Designing a Minibinder for an FMN-Binding Protein

The chosen site on the FMN-binding protein of an unclassified Desulfovibrio posed a problem of mixed chemistry. Tryptophan, tyrosine and methionine side chains offered nonpolar surface, but they lay among polar groups that are costly to strip of water unless they receive new hydrogen-bond partners.

Target sequence: MFTESFLETLHKEGVAPIVTWSGAEPHLAATWNSYIHKTEDNRLLIPVMGMKTTQDNIAANNRVKMVIGSKEVMGKYGPGAGFLLEGTARVIREGKELAMMQDRFNWANCIIEVTVSQVTQTV

Starting binder, 74 residues: NRINFKGMTDQQLSDMFDFARAAGEDAMDYLIAQLEQDDNPEVKRLAQQYKQVKDTDAARAYQILQQIEKVLKS

In silico complex, binder last:
Amino acid sequence: MFTESFLETLHKEGVAPIVTWSGAEPHLAATWNSYIHKTEDNRLLIPVMGMKTTQDNIAANNRVKMVIGSKEVMGKYGPGAGFLLEGTARVIREGKELAMMQDRFNWANCIIEVTVSQVTQTV
Amino acid sequence: NRINFKGMTDQQLSDMFDFARAAGEDAMDYLIAQLEQDDNPEVKRLAQQYKQVKDTDAARAYQILQQIEKVLKS
Repeated sequence: MFTESFLETLHKEGVAPIVTWSGAEPHLAATWNSYIHKTEDNRLLIPVMGMKTTQDNIAANNRVKMVIGSKEVMGKYGPGAGFLLEGTARVIREGKELAMMQDRFNWANCIIEVTVSQVTQTV
Repeated sequence: NRINFKGMTDQQLSDMFDFARAAGEDAMDYLIAQLEQDDNPEVKRLAQQYKQVKDTDAARAYQILQQIEKVLKS
């Protein structure tokens, strides 16, 4: 699921959009590639502060889509790799994983955990 | 749950502002509300000024964010 190219992309800076919805209207938020922590069991941990609409959407409908990419990573056809991620999310508001993420991101008041079901390399 | 800005390194402060700028209006509004409650009166004043201009003068709002970050790092 997570190729070497995908992992390399998390270590190169870029904007990582996060899409959620509770009805027909999507809500777009974002983070940075370098803020995303990949667990060994194929989850992504995203430190956040605020982002109330995203959190409310996840509580109502846990589906999430994300994109990561970097022009610094070799893609399928030349420089620039990009990935579409699909999965489900929940919000972690306490516990060891929040504490671990707060070591680096001490401003974060919660974690968005994404359990990834599909990764598609689009470039 | 209040953010303790005084305990942050320069990198943590940079990452915080970079997150708020990228993540969307909800994140920035949250950060500004935290800054309005800061003990430093200059930080409080700048946060209040940001709220006054954020919808009408984006260039001024951006400059105010830079000023807040500089104050917190000093």

All structures and binding effects described here were calculated, and none was measured. Every mutation was made in the binder, and each variant was compared with the parent, the best design up to that point.

In the starting model, the binder's first helix lay against target W32, Y35, M49, M51 and W107. Its second helix met the target from M49 to T53 and at N109, and its N-terminal loop rested on target N106 and W107.

The first variant carried I3L, in the loop where I3 packed against target W107. Predicted binding was essentially unchanged. Leucine kept that contact, as might be expected of an isomer, and binder Q12 gained packing with target N106 and a backbone hydrogen bond with target W107. The starting design remained the parent.

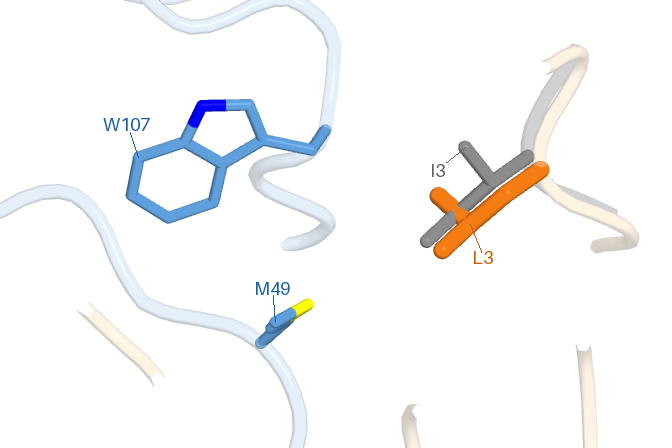
I3L is shown with target M49 and W107, with the old side chain in gray, the new one in orange and target residues in blue. Each close-up shows one of several predicted models, with close polar atoms joined by dashes; some don't hold up in repeat predictions, and the text doesn't count them.

A20Y replaced a first-helix alanine that only grazed target M49. Predicted binding was greatly reduced, and the mutation was dropped. The tyrosine packed on target M49 and hydrogen-bonded to its backbone, and binder I3 also reached that methionine. However, binder M16 and F19 lost their contact with it, and binder D26 lost target M51. The ring probably won its own contacts by disturbing those of its neighbors.

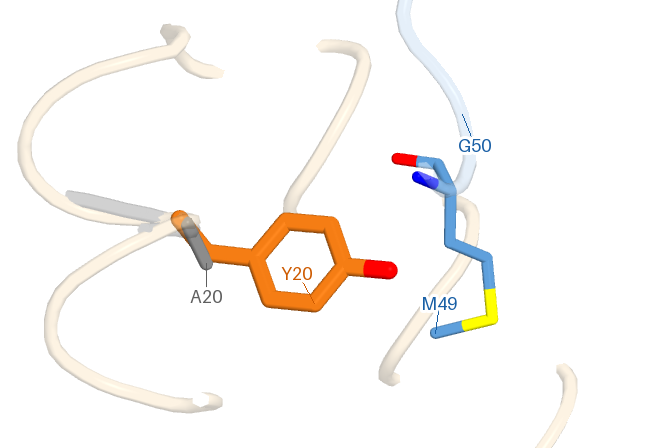
A20Y is shown with target M49 and G50.

In the second helix, D26E lengthened an aspartate that packed on target M51 and hydrogen-bonded to the side chain and backbone of target T53. This improved predicted binding, and the variant became the parent. Glutamate kept the bonds to target T53, packed against it in place of M51, and also reached the backbone of target K52. A carboxylate is a good acceptor for backbone NH groups, and the extra methylene probably positioned it better.

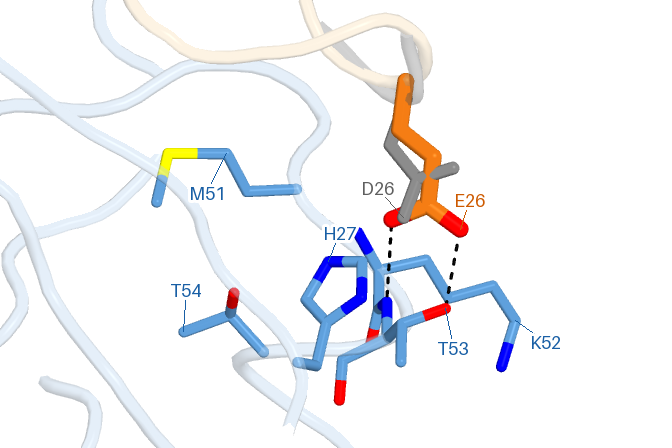
D26E is shown with target H27, M51, K52, T53 and T54.

The next variant combined S14T, D18N and Y30E. S14 had no stable contact, D18 packed on target W32 and shared a backbone hydrogen bond with it, and Y30 lay on target M49 and G50 while hydrogen-bonding to target N109. Predicted binding stayed about level, so the parent was kept. T14 brushed target Y35, N18 preserved the aspartate's contacts, and E30 retained the packing but not the hydrogen bond. That bond was either dispensable or offset by gains elsewhere, such as those of binder D15 with target Y35 and W107.

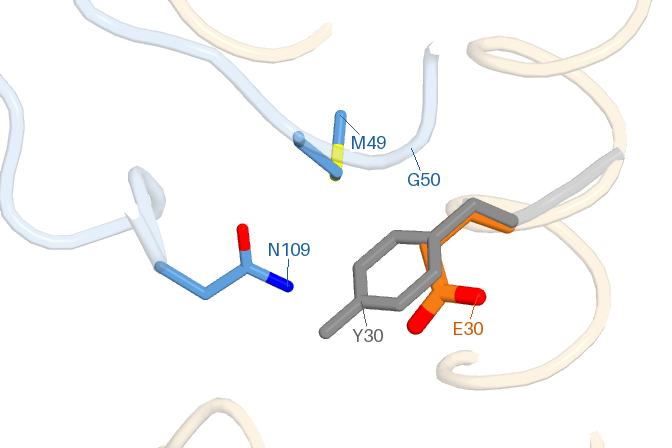
Y30E is shown with target M49, G50 and N109.

A23K altered a first-helix alanine whose backbone hydrogen-bonded to that of target A30. A large reduction in predicted binding followed, and the alanine stayed. Lysine packed on target A29 and M51, but the backbone bond was gone. Such a bond requires the main chains to approach closely, which a long side chain probably prevented.

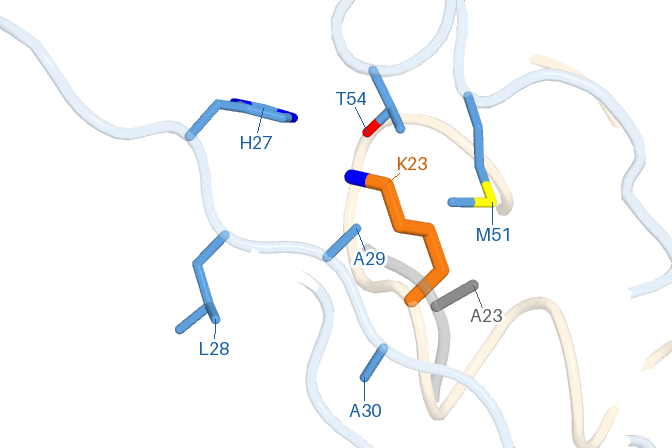
A23K is shown with target H27, A29, A30 and M51.

Q11R, at a position without lasting target contact, was then joined to D18N and Y30E, which again altered the residues facing target W32 and target M49, G50 and N109. There was little change in predicted binding, and the parent stood. R11 lay near the like-charged target R104, N18 kept only its backbone bond, and E30 again lost target N109. Binder D15 made the same gains as before, which may have compensated.

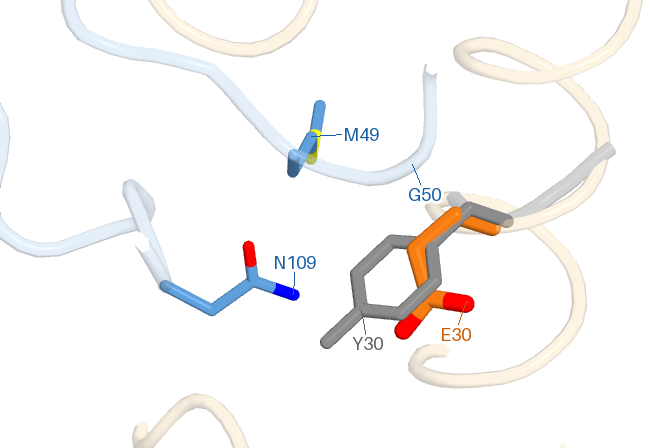
Y30E is shown with target M49, G50 and N109.

E26R reversed the charge of the residue bonded to target K52 and T53. Predicted binding was sharply reduced, so glutamate was retained. Arginine found no stable contact, and new contacts between binder E25 and target H27 did not make up the loss. The likely reason was that arginine donates hydrogen bonds, whereas this stretch of backbone called for an acceptor.

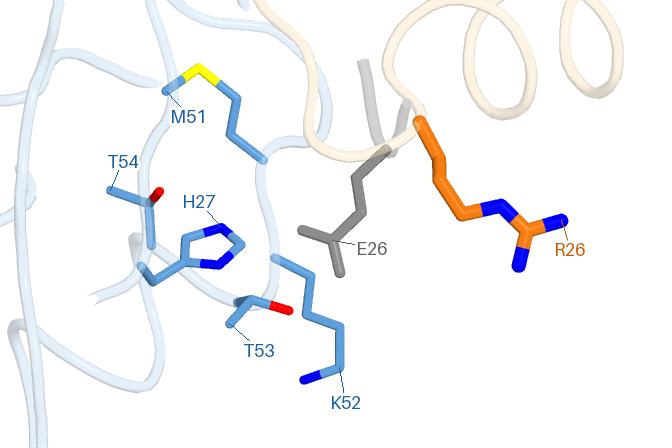
E26R is shown with target M51, K52, T53 and T54.

Another variant combined I3L, M16R and F19H. All three original residues touched target W107; M16 also met target M49, and F19 sat among target T31, Y35, V48, M49 and M51. The set was rejected because predicted binding was much reduced. L3 and R16 kept their predecessors' contacts, but H19 lost its packing on target T31, Y35 and M49, although it bonded to the M49 backbone. Binder L31 also lost target M49. Polar groups probably suited this nonpolar patch poorly, though the effects of R16 and H19 could not be separated.

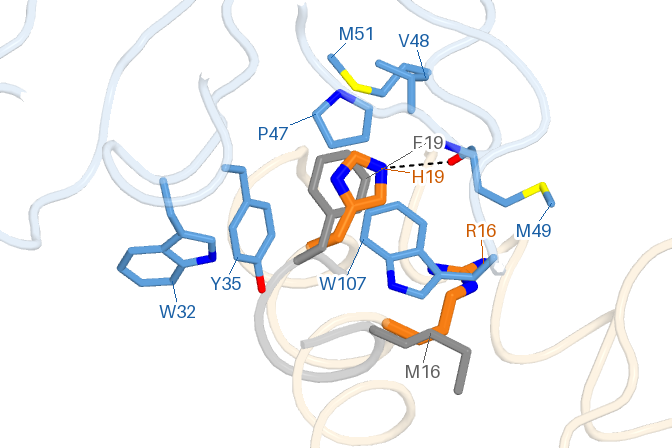
F19H and M16R are shown with target Y35, V48, M49, M51 and W107.

E25D shortened a second-helix residue with no persistent target contact. Predicted binding was effectively unchanged, and the parent was kept. The aspartate likewise stayed clear of the target.

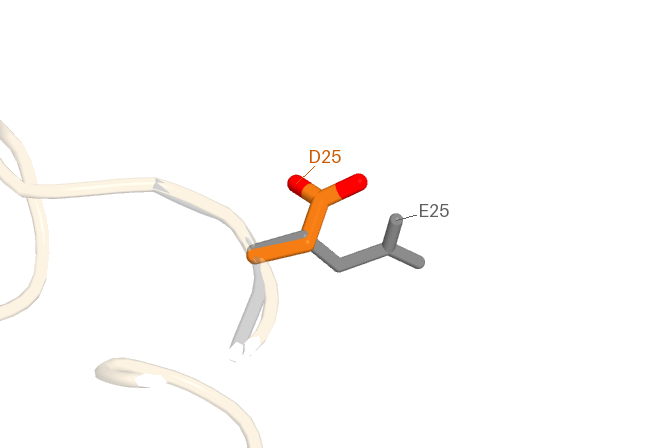
E25D is shown, with no target residue near enough to draw.

I3L, D18N and R21I were next made together. I3 touched target W107, D18 packed and bonded with target W32, and R21 had no stable contact. Predicted binding was improved, and all three mutations passed into the new parent. L3 stayed on target W107, N18 kept just the backbone bond, and I21 did not engage the target. Binder Q12 gained hydrogen bonds with target N106 and W107, but some of its new contacts had appeared with I3L alone, without benefit. The contacts thus did not fully explain the gain, and no single mutation could be credited.

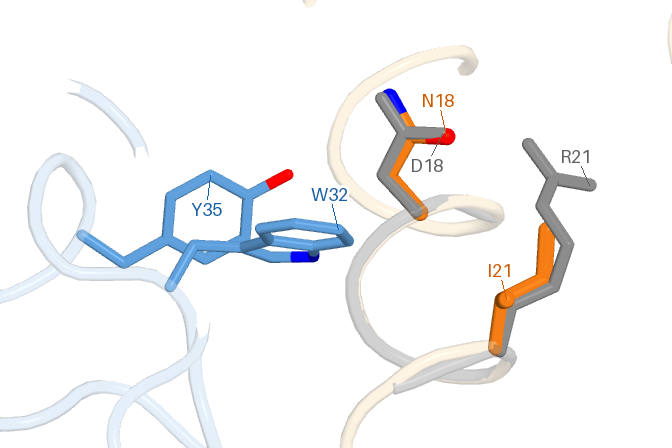
D18N and R21I are shown with target W32 and Y35.

N18K, F19Y and A22R changed F19, in the nonpolar patch, along with N18 and A22, which both met target W32. Predicted binding was severely reduced, and the variant was discarded. No reliable bound arrangement emerged, so its contacts could not be read. Two long cations and an added hydroxyl may have overcrowded this face of the helix.

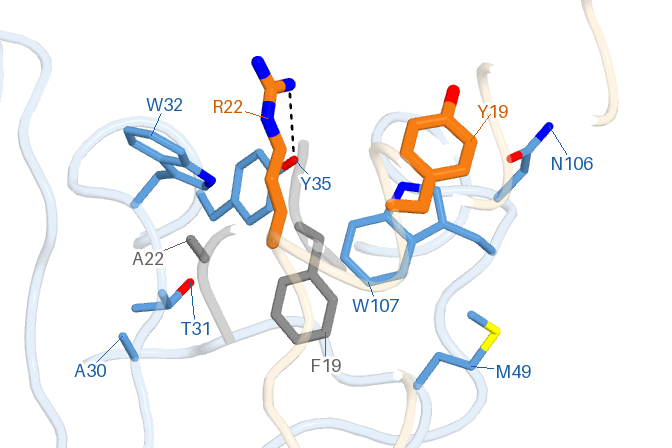
F19Y and A22R are shown with target W32, Y35, M49 and W107.

Q66K changed a fourth-helix residue that did not engage the target. It left predicted binding much as it was and was not adopted. The lysine made no stable contact either.

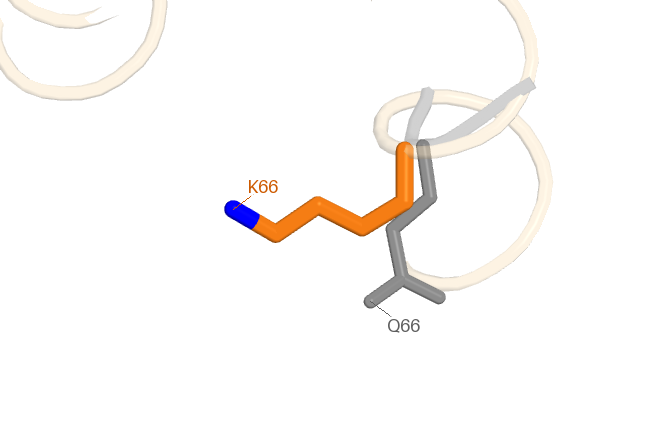
Q66K is shown, with no target residue within range.

S14T was then tested alone, on a serine that lacked any steady partner in the target. Predicted binding again held level, and the parent stayed. Threonine only skimmed target Y35, probably too lightly to matter.

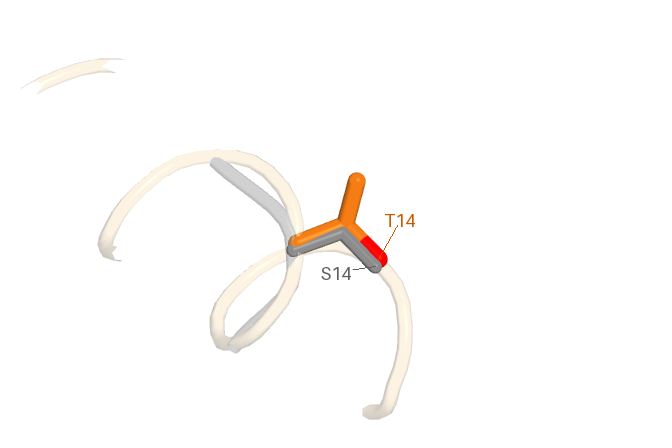
S14T is shown without target residues, as none lay close enough.

Q11R was also tested alone, replacing a glutamine with no regular target contact. The parent was retained, with predicted binding about the same. Arginine again approached target R104, while binder D15 gained contacts with target Y35 and F105. Any repulsion was apparently weak or balanced.

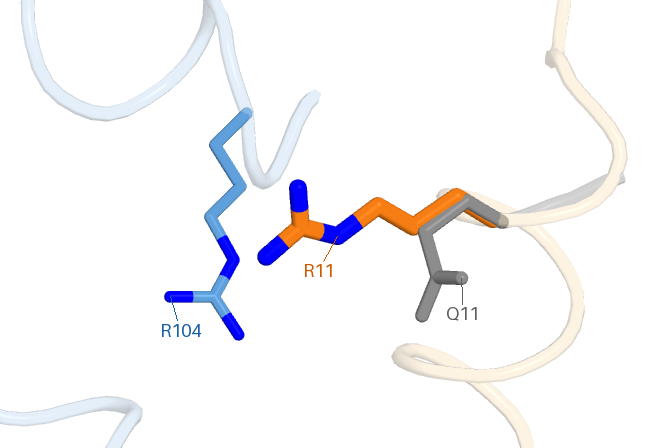
Q11R is shown with target R104.

The following variant carried E26D, Y30E and Y62D. E26 bonded to target K52 and T53, Y30 met target M49, G50 and N109, and Y62, in the fourth helix, had no stable contact. Predicted binding was roughly unchanged, and none was carried forward. D26 now bonded to the backbone of target M51 and K52, E30 bonded to that of target G50, and D62 stayed clear. The two interface acids seemed to have found an alternative way to pair with this backbone, so the advantage of glutamate at position 26 may have depended on its neighbors.

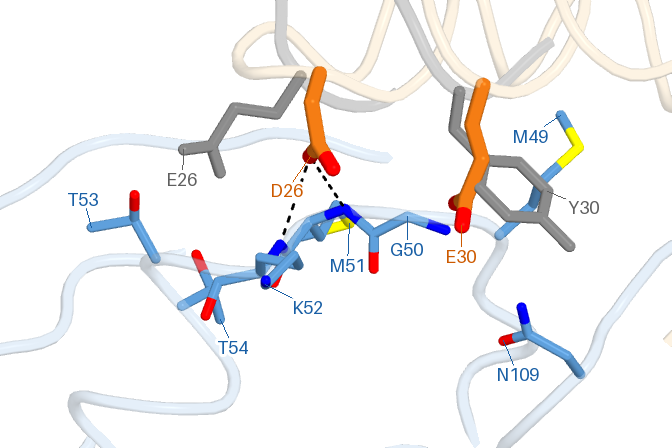
E26D and Y30E are shown with target M49, G50, M51, K52, T53 and N109.

M16Y, F19L and E26R altered two residues packed on target M49 and W107, together with the acid at target K52 and T53. Predicted binding was greatly reduced, and the parent was kept. The complex could not be modelled with confidence. E26R had been very harmful alone, so the result said little about the other two mutations.

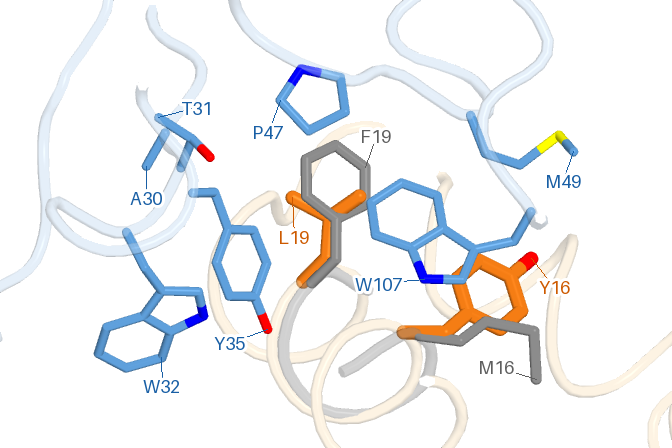
F19L and M16Y are shown with target W32, Y35, M49 and W107.

Q12N, E26Q and Y30F were combined next. Q12 hydrogen-bonded with target D103, N106 and W107, E26 with target K52 and T53, and Y30 with target N109. This set reduced predicted binding and was not kept. N12 exchanged the backbone of target D103 for that of R104, Q26 preserved the glutamate's contacts, and F30 kept its packing but lost target N109. Because that bond had been lost before without net cost, weaker bonding by a neutral residue 26 was a plausible cause, although the shorter N12 could also have contributed.

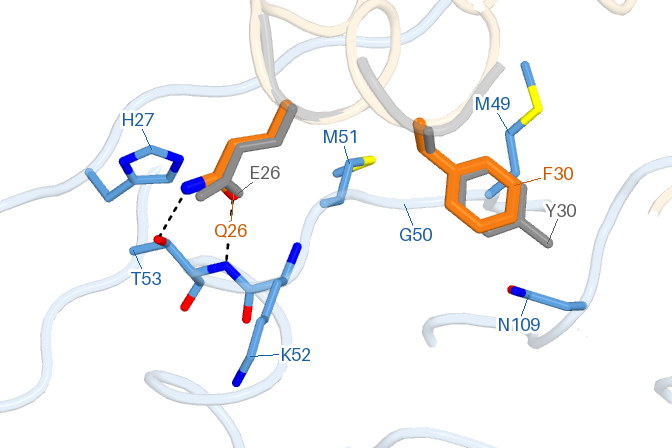
E26Q and Y30F are shown with target M49, G50, K52, T53 and N109.

F17I replaced a first-helix residue that had no sustained target contact. No appreciable change in predicted binding resulted, and the parent remained. Isoleucine also stayed out of the interface.

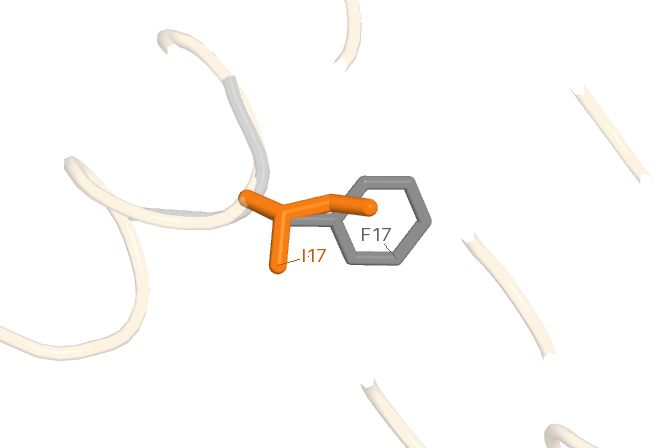
F17I is shown, with no target residue near enough to include.

N18W, A23W and E26D changed the residues bonded to target W32, to target A30, and to target K52 and T53, respectively. Predicted binding was strongly reduced, and the variant was set aside. W18 kept its backbone bond and packed on target W32, and D26 shifted to the backbone of target M51 and K52. W23 packed on target V15 and A30 but lost the backbone bond. The parallel with A23K suggested that bulk at position 23 was responsible, although it was not isolated here.

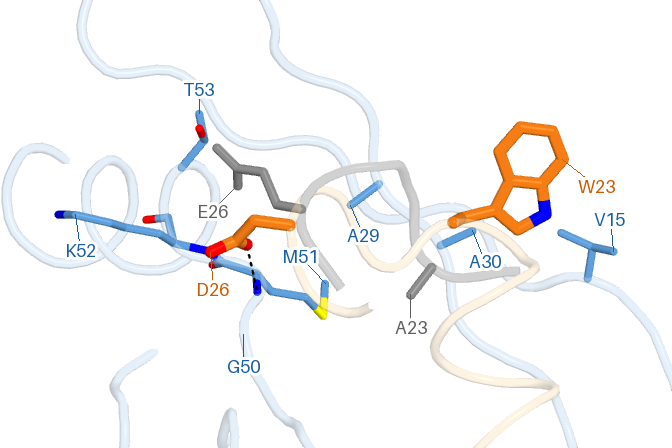
E26D and A23W are shown with target V15, A29, A30, M51, K52 and T53.

The best design was therefore the one carrying I3L, D18N, R21I and D26E. Its predicted binding was improved over the start, and its interface was modelled with confidence.

Final sequence: NRLNFKGMTDQQLSDMFNFAIAAGEEAMDYLIAQLEQDDNPEVKRLAQQYKQVKDTDAARAYQILQQIEKVLKS

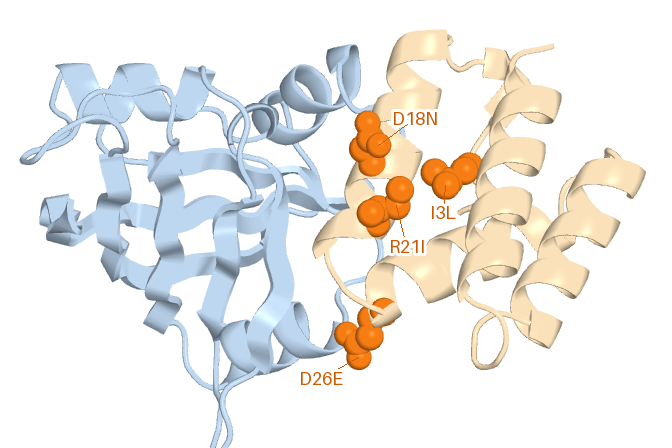
The final complex is shown with the target in pale blue, the binder in pale orange and the side chains that differ from the start as orange spheres.

Overall, the predictions favored a nonpolar center, with binder F19 and M16 against target M49 and W107, flanked by L3, M8 and L31. They favored an acid at binder position 26, best supported as glutamate, for the backbone around target K52 and T53. Small residues were preferred at binder positions 20 and 23, the latter allowing backbone pairing with target A30. In the best model, polar contacts lined the edge: binder Q12 with target D103, N106 and W107, binder D15 with target Y35 and R104, and binder N18 with target W32. Binder position 30 accepted tyrosine or glutamate in the combinations tested, and the substitutions at positions 11, 14, 17, 25 and 66 made little difference. The predictions argued against bulk at positions 20 and 23, arginine at 26 and, less certainly, polar replacements at 16 and 19.